The target is a plasmid stabilization protein from Planctomycetia. Its site is a mostly helical surface, with an adjoining strand and loops, that mixes charged and hydrophobic side chains.

Target sequence: MKPTTLHEDAEAELCQALEYYAGQRPGLDGEFRREFEEALKRIRENPLTYAVEDDDGVRYCPLRRFPYTLVYVDLNDCVWVAAMAHQHRRPRYWAIRRPSV

The binder is a nanobody (VHH), whose framework carries the loops CDR1, CDR2 and CDR3.

Starting sequence: QVQLQESGGGLVQAGGSLRLSCAVSGSSFSDLLLGWYRQAPGKQREFVASITRGGNTFYRDSVKGRFTISRDNAKNTVYLQMNSLKPEDTAVYYCNAWNPLRIDTGGPKNYWGQGTQVTVSS

Here is the predicted structure of the unmutated complex.
């Protein structure tokens, strides 16, 4: 099973979401962490679970209870997460992001 | 097993400064998302600050400009520099470490320290 990696801006988006939910209700950031971990497990175990929608290799794994989507690409050496995208962000705002070596 | 040990708490006058440290053992420190939370008597634990592996930082609004989180990967330590302290900053401060990418090992992914008391007197 190949590793998963996060773009640095996706990691920042993850932490920003955790900050936000921690401020909304005690324990909600913990619920968000668990949903992120469950989503990451799904795409790591089967990267092809979600279809490519735009002929660019990019796939979308939505969280169940939070308005966020893991934006990822199934690369030869890893499953690369390009974004933790809030549903109200501009479509494809992460498109300039590139995996690091 | 990841273990977290906070230090650097104490009693300080309002307007003063403290630097908290959290030593992390038992895991690859550079893979961790690190943070500080606090809990005052009778209140829920609240977020204070966090830092990504790449050094991006996030702060509770009430501490922005006064507190600085940093990490030293060579020493496996995360710090919270607290300046211009106010009585409302009085709390037990907890170090938090999370490895969001260790979903396939079955072990714990989210770790907490024992806490260090910070008391700010007027």
């Amino acid at each position: 099973m190949k590793p998963t990696t996060l773009h640095e801006d996706a990691e920042a988006e993850l932490c920003q979401a955790l900050e936000y939910y921690a401020g909304q209700r005690p324990g909600l950031d913990g619920e968000f962490r668990r949903e992120f971990e469950e989503a990451l497990k799904r795409i790591r175990e089967n990267p092809l679970t979600y279809a490519v929608e735009d002929d660019d290799g990019v796939r979308y794994c939505p969280l169940r209870r939070f308005p966020y989507t893991l934006v990822y690409v199934d690369l030869n050496d890893c499953v690369w997460v390009a974004a933790m995208a809030h549903q109200h962000r501009r479509p494809r705002y992460w498109a300039i992001r590139r995996p690091s070596v | 097993q990841v273990q977290l040990q906070e230090s650097g708490g104490g009693l300080v006058q309002a307007g003063g400064s403290l630097r908290l440290s959290c030593a992390v053992s038992g895991s690859s420190f550079s893979d961790l998302l690190l943070g500080w939370y606090r809990q005052a008597p009778g209140k829920q634990r609240e977020f204070v600050a966090s830092i990504t592996r790449g050094g991006n930082t996030f702060y509770r609004d009430s501490v922005k400009g006064r507190f600085t989180i940093s990490r030293d990967n060579a020493k496996n330590t995360v710090y919270l520099q607290m300046n211009s302290l106010k009585p409302e900053d009085t709390a037990v401060y907890y170090c938090n470490a999370w490895n969001p990418l260790r979903i396939d090992t079955g072990g714990p992914k989210n770790y907490w320290g024992q806490g260090t008391q910070v008391t700010v007197s007027s």

Residues are numbered sequentially along each chain, not by an antibody scheme. Each round alters the parent, meaning the best design so far. All structures and outcomes here come from computational prediction, and none has been confirmed by experiment.

Round 1. What happens with serine in place of Asp104, in the binder's CDR3?

Result: The variant is a far poorer predicted binder, and the parent stays. Asp104 only grazes the target's Met1 and Arg44, yet with serine the nanobody cannot be placed reliably. Such faint contacts do not explain so large a loss.

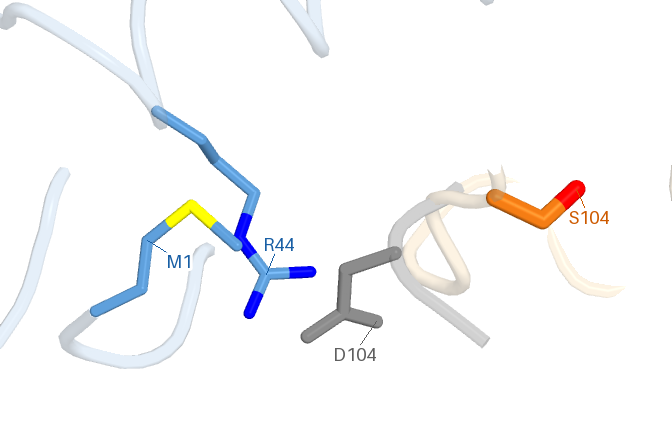
Serine (orange) in place of the binder's Asp104 (gray), with the target's Met1 and Arg44 in blue. The close-ups each come from a single predicted structure, whose polar contacts are dashed; a bond that most other predictions lack is treated as absent in the text.

Round 2. What about asparagine in place of the same Asp104?

Result: This too is predicted to destabilize the complex greatly, and it is dropped. Asparagine keeps roughly the shape of aspartate without its charge, but no dependable arrangement emerges. Again, the aspartate's marginal contact with the target's Met1 and Arg44 leaves the cause unclear.

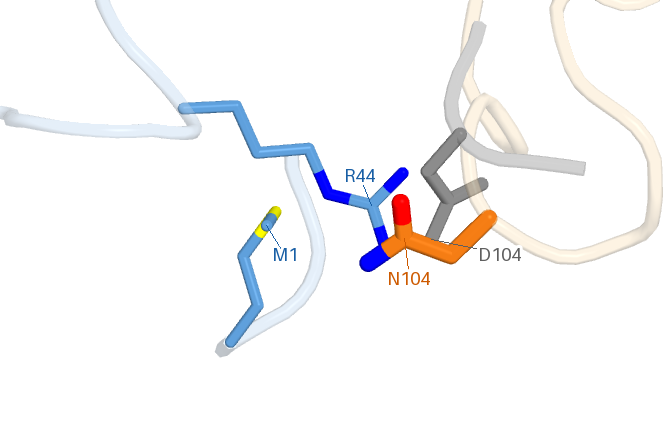
Asparagine in place of Asp104, with the target's Met1 and Arg44.

Round 3. How does the design fare with aspartate in place of Asn110, in CDR3?

Result: It is a far better predicted binder and becomes the parent. Asn110 hydrogen bonds to the target's Arg33, whereas aspartate forms salt bridges with both Arg33 and Arg34. The gain probably comes from setting a negative charge beside these arginines with almost no change in size.

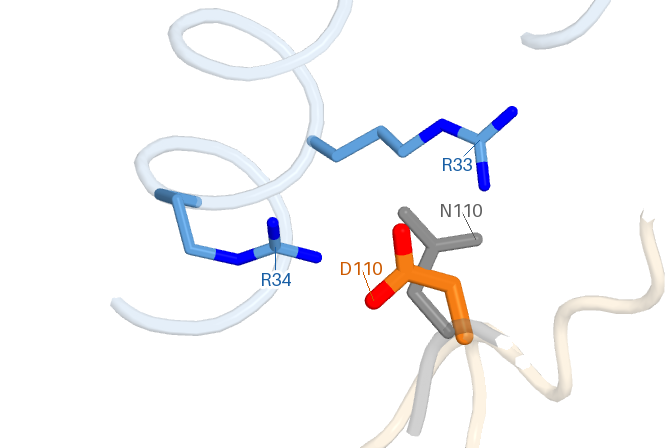
Aspartate in place of Asn110, with the target's Arg33 and Arg34.

Round 4. What follows from asparagine in place of Leu33, in CDR1?

Result: Strong destabilization is predicted, so leucine stays. Leu33 rests against the target's Glu11 and Cys15, and the variant has no well-defined position on the target. A polar amide is probably a poor substitute for hydrocarbon against the cysteine and the glutamate's carbon stem.

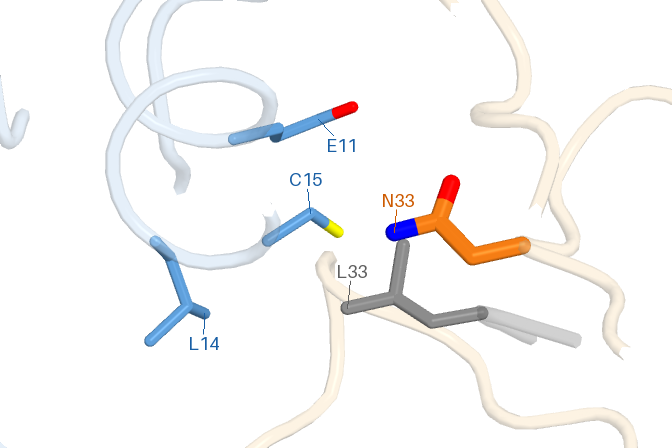
Asparagine in place of Leu33, with the target's Glu11, Leu14 and Cys15.

Round 5. What is the effect of tyrosine in place of Arg53, in CDR2?

Result: Predicted binding is about the same, and the parent is kept. Arg53 lies against the target's Glu11, making a salt bridge and a backbone hydrogen bond. Tyrosine hardly reaches Glu11, and the binder's Pro100 also loses contact with the target's Leu14. The contacts do not show why these losses cost so little.

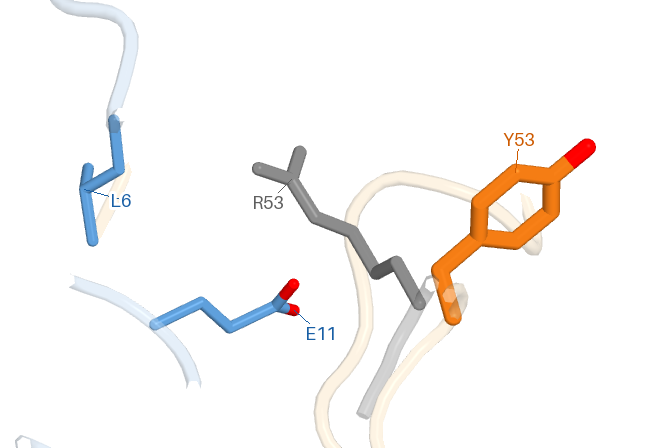
Tyrosine in place of Arg53, with the target's Leu6 and Glu11.

Round 6. What if CDR2 takes aspartate in place of Phe58 and serine in place of Tyr59, while CDR3 takes glutamate in place of Leu101 and valine in place of Ile103?

Result: The combination is a much poorer predicted binder and is discarded. In the parent, Phe58 covers the target's Ala12, Cys15, Gln16 and Glu19, the last of which Tyr59 brushes. Leu101 meets the target's Thr4 and Leu6, and Ile103 its Leu40, Lys41 and Arg44. The variant finds no convincing placement. Trading hydrophobic groups for acids, one near Glu19, is a plausible cause, but no substitution is tested alone.

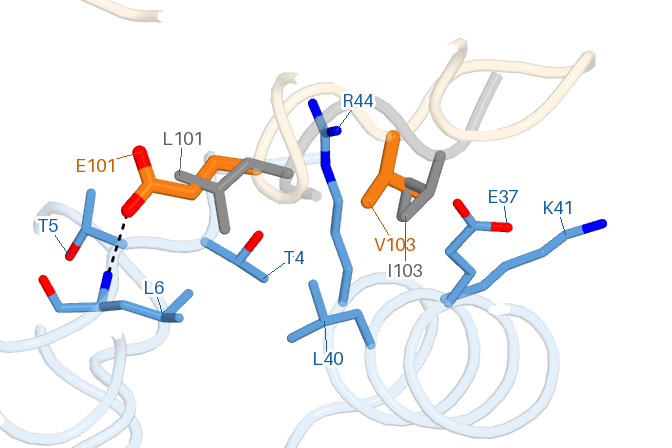
Glutamate in place of Leu101 and valine in place of Ile103, with target residues including Thr4, Leu6, Leu40 and Arg44.

Round 7. How do tyrosine in place of Phe58 (CDR2) and valine in place of Pro100 (CDR3) act together?

Result: They are predicted to destabilize the complex and are not kept. Tyr58 retains the ring's contacts and adds a hydrogen bond to the backbone of the target's Ala12. Position 100 shifts from the target's Leu14 and Phe36 to Leu6. Among other rearrangements, new backbone hydrogen bonds appear, while the binder's Tyr37 loses its hydrogen bond to the target's Asp29. Added hydrogen bonds evidently guarantee no gain, and neither substitution can be singled out.

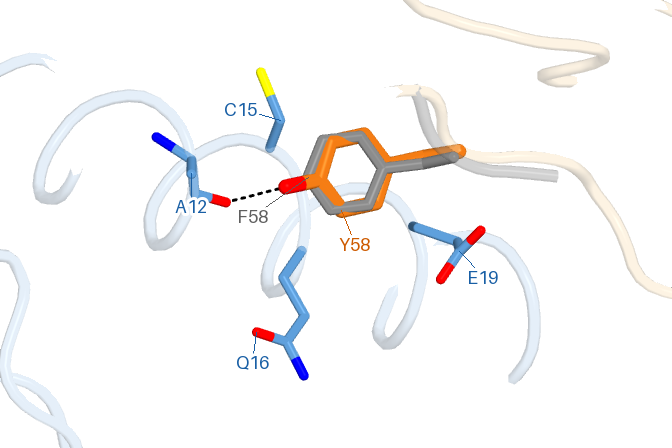
Tyrosine in place of Phe58, with the target's Ala12, Cys15, Gln16 and Glu19.

Round 8. What does glutamate in place of Trp98, in CDR3, do?

Result: It makes a far poorer predicted binder, so tryptophan remains. Trp98 spans the target's Leu14, Leu18, Arg33, Phe36 and Glu37, and hydrogen bonds to Glu37. With glutamate, the modelled complex is unreliable. The likely reasons are the loss of a broad hydrophobic surface and repulsion from Glu37.

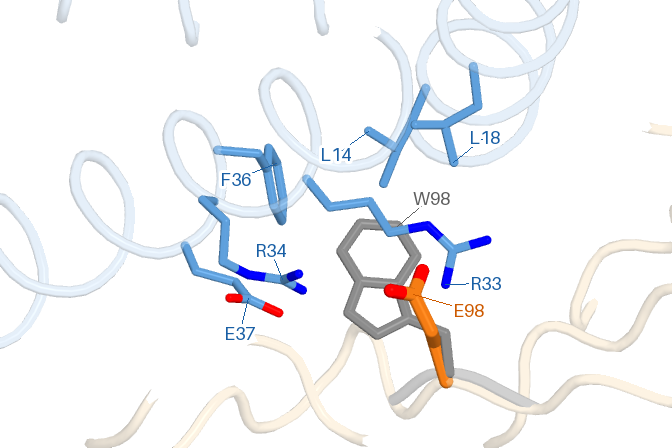
Glutamate in place of Trp98, overlaid on the parent's pose, with target residues including Leu14, Leu18, Phe36 and Glu37.

Round 9. What comes of serine in place of Asn56, in CDR2?

Result: The predicted stability hardly changes, and the parent stands. Asn56 only skims the target's Glu8 and Ala12, and the shorter serine makes no lasting contact. There seems to be little to lose here.

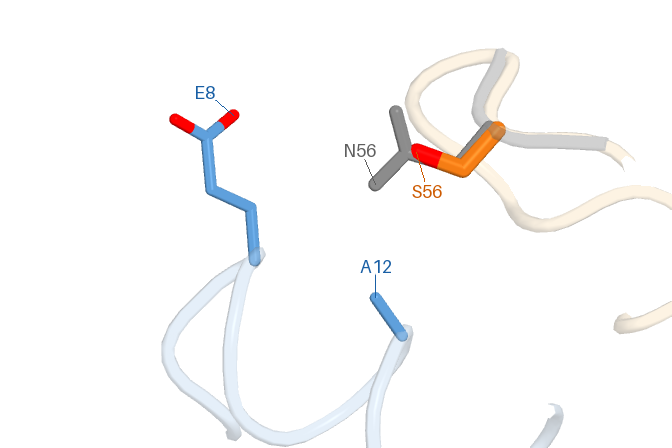
Serine in place of Asn56, with the target's Glu8 and Ala12.

Round 10. What happens with isoleucine in place of Leu33 (CDR1) and valine in place of Ile103 (CDR3)?

Result: The pair is predicted to stabilize the complex, and both carry forward. Ile33 keeps leucine's contacts with the target's Glu11 and Cys15, while Val103 holds the target's Leu40 and Lys41 but lets go of Arg44. The binder's Pro100 moves from the target's Leu14 and Phe36 to Leu6, Leu101 gains the target's Thr5, and Asp110 loses its bridge to the target's Arg34. Both substitutions alter shape while staying hydrophobic, which may improve the fit, though their separate shares are unknown.

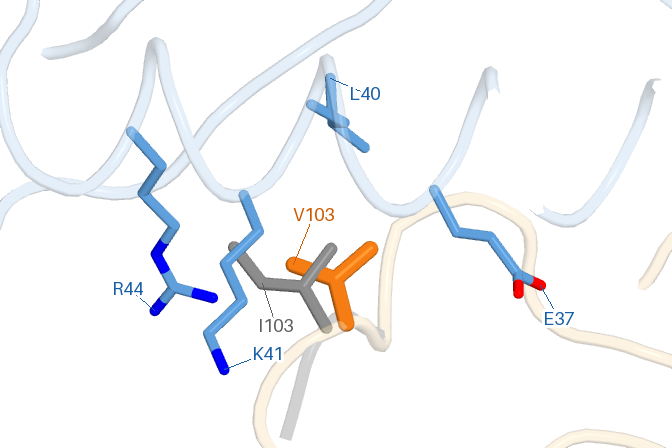
Valine in place of Ile103, with the target's Glu37, Leu40, Lys41 and Arg44.

Round 11. How does alanine in place of Gly54, in CDR2, compare with the parent?

Result: It gives a better predicted binder, which takes over as parent. Glycine has only a glancing contact with the target's Glu11, whereas alanine sits against Glu8. The added methyl group probably fills a little space at the edge of the site, and it may also stiffen the loop.

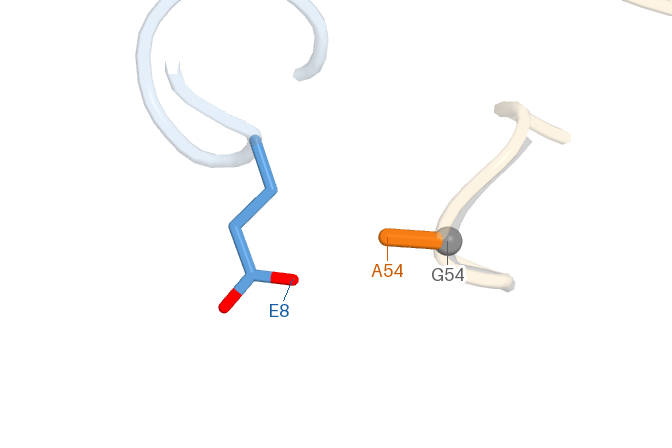
Alanine in place of Gly54, with the target's Glu8.

Round 12. What is the joint effect of lysine in place of Asn56 and tyrosine in place of Phe58 in CDR2, with isoleucine in place of Val103 and serine in place of Asp104 in CDR3?

Result: The complex is predicted to be much less stable, and the set is dropped. Lys56 touches the target's Ala12 as asparagine does, and Tyr58 trades packing against Ala12 for a hydrogen bond to its backbone. Position 103 exchanges the target's Leu40 for Arg44, and neither residue at 104 has a steady contact. These modest shifts do not account for the size of the loss, although Ser104 also fares badly alone in round 1.

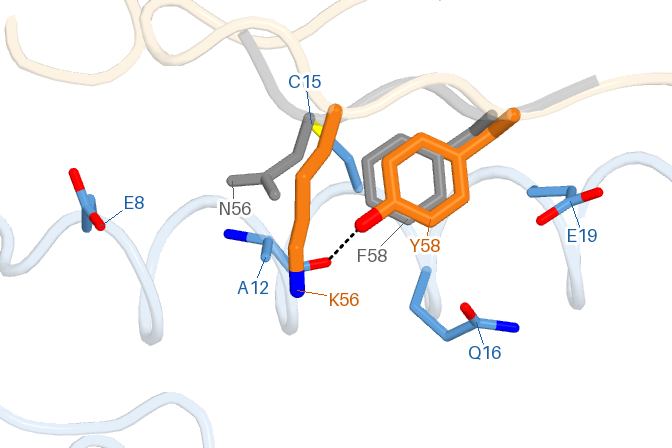
Tyrosine in place of Phe58 and lysine in place of Asn56, with target residues including Ala12, Cys15, Gln16 and Glu19.

Round 13. What about proline in place of Arg53 in CDR2, together with tyrosine in place of Trp98, proline in place of Leu101 and isoleucine in place of Thr105 in CDR3?

Result: This is a poorer predicted binder, and the parent stays. Pro53 still touches the target's Glu11 but lacks the salt bridge and backbone hydrogen bond. Tyr98 hydrogen bonds to the target's Glu37 but gives up Leu14 and Leu18. Pro101 replaces packing along the target's strand with a backbone hydrogen bond to Thr4 and contact with Leu40, while position 105 stays peripheral. Reduced hydrophobic coverage may contribute, but the effects cannot be separated.

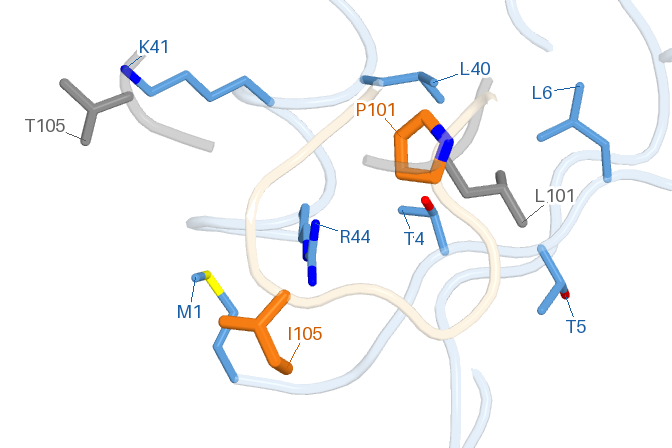
Proline in place of Leu101 and isoleucine in place of Thr105, with target residues including Met1, Thr4, Leu40 and Arg44.

Round 14. How does the design respond to glutamate in place of Asp31 (CDR1) and arginine in place of Asn56 (CDR2)?

Result: It is about level with the parent as a predicted binder, so neither substitution is kept. Position 31 has no persistent target contact either way. Arg56 keeps contact with the target's Ala12 and adds a salt bridge to Asp9. Hydrogen bonds form elsewhere to the target's Asp29 and Arg33, while the binder's Phe58 loses the target's Glu19. Why the added bonds bring no net gain is unclear.

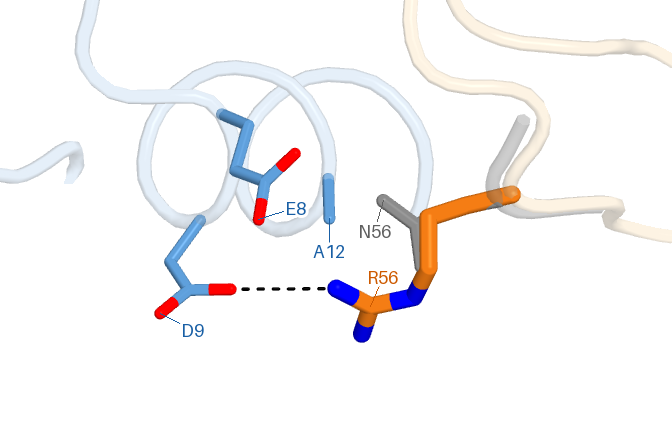
Arginine in place of Asn56, with the target's Glu8, Asp9 and Ala12.

Round 15. What if arginine in place of Asn56 comes with valine in place of Pro100, glycine in place of Asp104 and glutamate in place of Gly107, the last three in CDR3?

Result: Together they are predicted to stabilize the complex, and all enter the parent. Arg56 again bridges to the target's Asp9. Val100 swaps proline's packing against the target's Leu6 for light, scattered contacts, Gly104 scarcely meets the target, and position 107 still has no steady partner. Elsewhere, the binder's Lys64 gains a salt bridge to the target's Glu19, and Trp98 regains the target's Phe36 and the hydrogen bond to Glu37, although Leu101 and Gln44 of the binder lose packing. The benefit may lie in this wider resettling, and no single substitution can claim it.

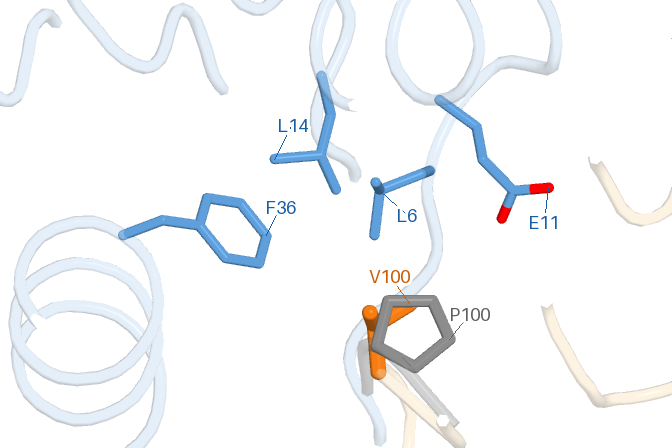
Valine in place of Pro100, with the target's Leu6, Glu11, Leu14 and Phe36.

Round 16. What follows from tryptophan in place of Ile33, in CDR1?

Result: A far poorer predicted binder emerges, and isoleucine is retained. Tryptophan keeps contact with the target's Glu11 and Cys15, reaches Leu14 and hydrogen bonds to Glu11. However, the binder's Thr52 and Arg53 lose their packing against Glu11, and Arg53 its backbone hydrogen bond. The bulky ring appears to crowd out its CDR2 neighbours.

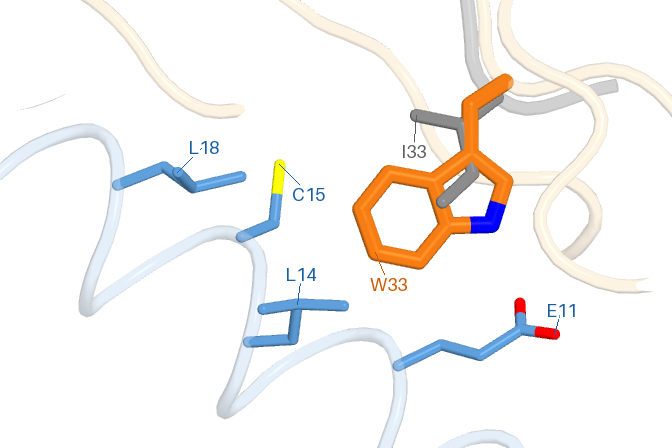
Tryptophan in place of Ile33, with the target's Glu11, Leu14, Cys15 and Leu18.

Round 17. What do histidine in place of Tyr59 (CDR2) and serine in place of Leu101 (CDR3) do?

Result: They leave predicted binding essentially unchanged and are not adopted. Either ring at position 59 merely brushes the target's Glu19. Position 101 keeps its backbone hydrogen bond to the target's Arg44, and the binder's Arg53 gains a hydrogen bond to the backbone of the target's Leu6. In this parent, Leu101 acts through its backbone, which probably explains why serine can stand in.

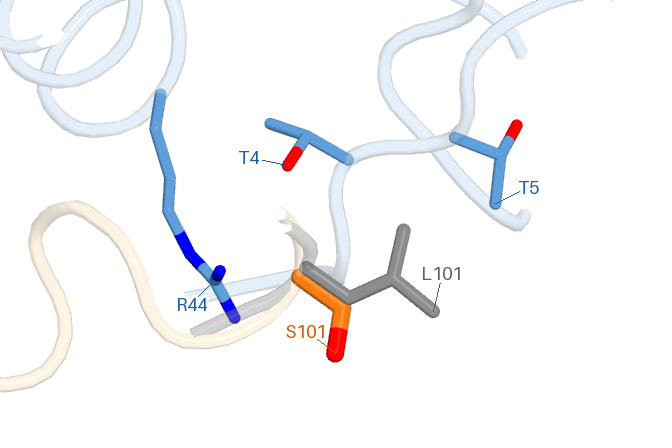
Serine in place of Leu101, with the target's Thr4, Thr5 and Arg44.

The best design overall comes from round 15 and is a far better predicted binder than the start, with a confidently modelled interface. It differs from the start by Ile33, Ala54, Arg56, Val100, Val103, Gly104, Glu107 and Asp110.

Final sequence: QVQLQESGGGLVQAGGSLRLSCAVSGSSFSDLILGWYRQAPGKQREFVASITRAGRTFYRDSVKGRFTISRDNAKNTVYLQMNSLKPEDTAVYYCNAWNVLRVGTGEPKDYWGQGTQVTVSS

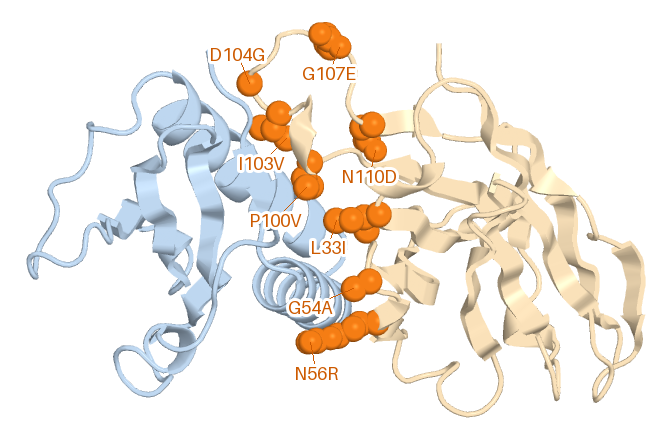
The whole final complex, with the target in pale blue, the binder in pale orange and the side chains that differ from the start as orange spheres.

For this target, the predictions favor hydrophobic contact along the helices, bordered by complementary charges. Tryptophan at binder position 98 covers the target's Leu14, Leu18 and Phe36, and phenylalanine at 58 lies along the helix from Ala12 to Glu19, though replacements at 58 are tested only in combination. Position 33 suits a medium-sized aliphatic side chain against the target's Glu11 and Cys15. Valine fits at 103 beside the target's Leu40, as does alanine at 54 beside its Glu8.

Among the charges, aspartate at 110, facing the target's Arg33, has the clearest support. The binder's Arg53, Arg56, Lys64 and Lys109 pair with the target's Glu11, Asp9, Glu19 and Glu37 respectively, but none is shown to help by itself.

The predictions argue against an acid at 98, and against a small polar or very bulky side chain at 33. They also disfavor serine or asparagine at 104, for reasons the contacts do not reveal, although glycine is accepted there alongside other substitutions. A new hydrogen bond or salt bridge is best judged together with what happens to the contacts around it.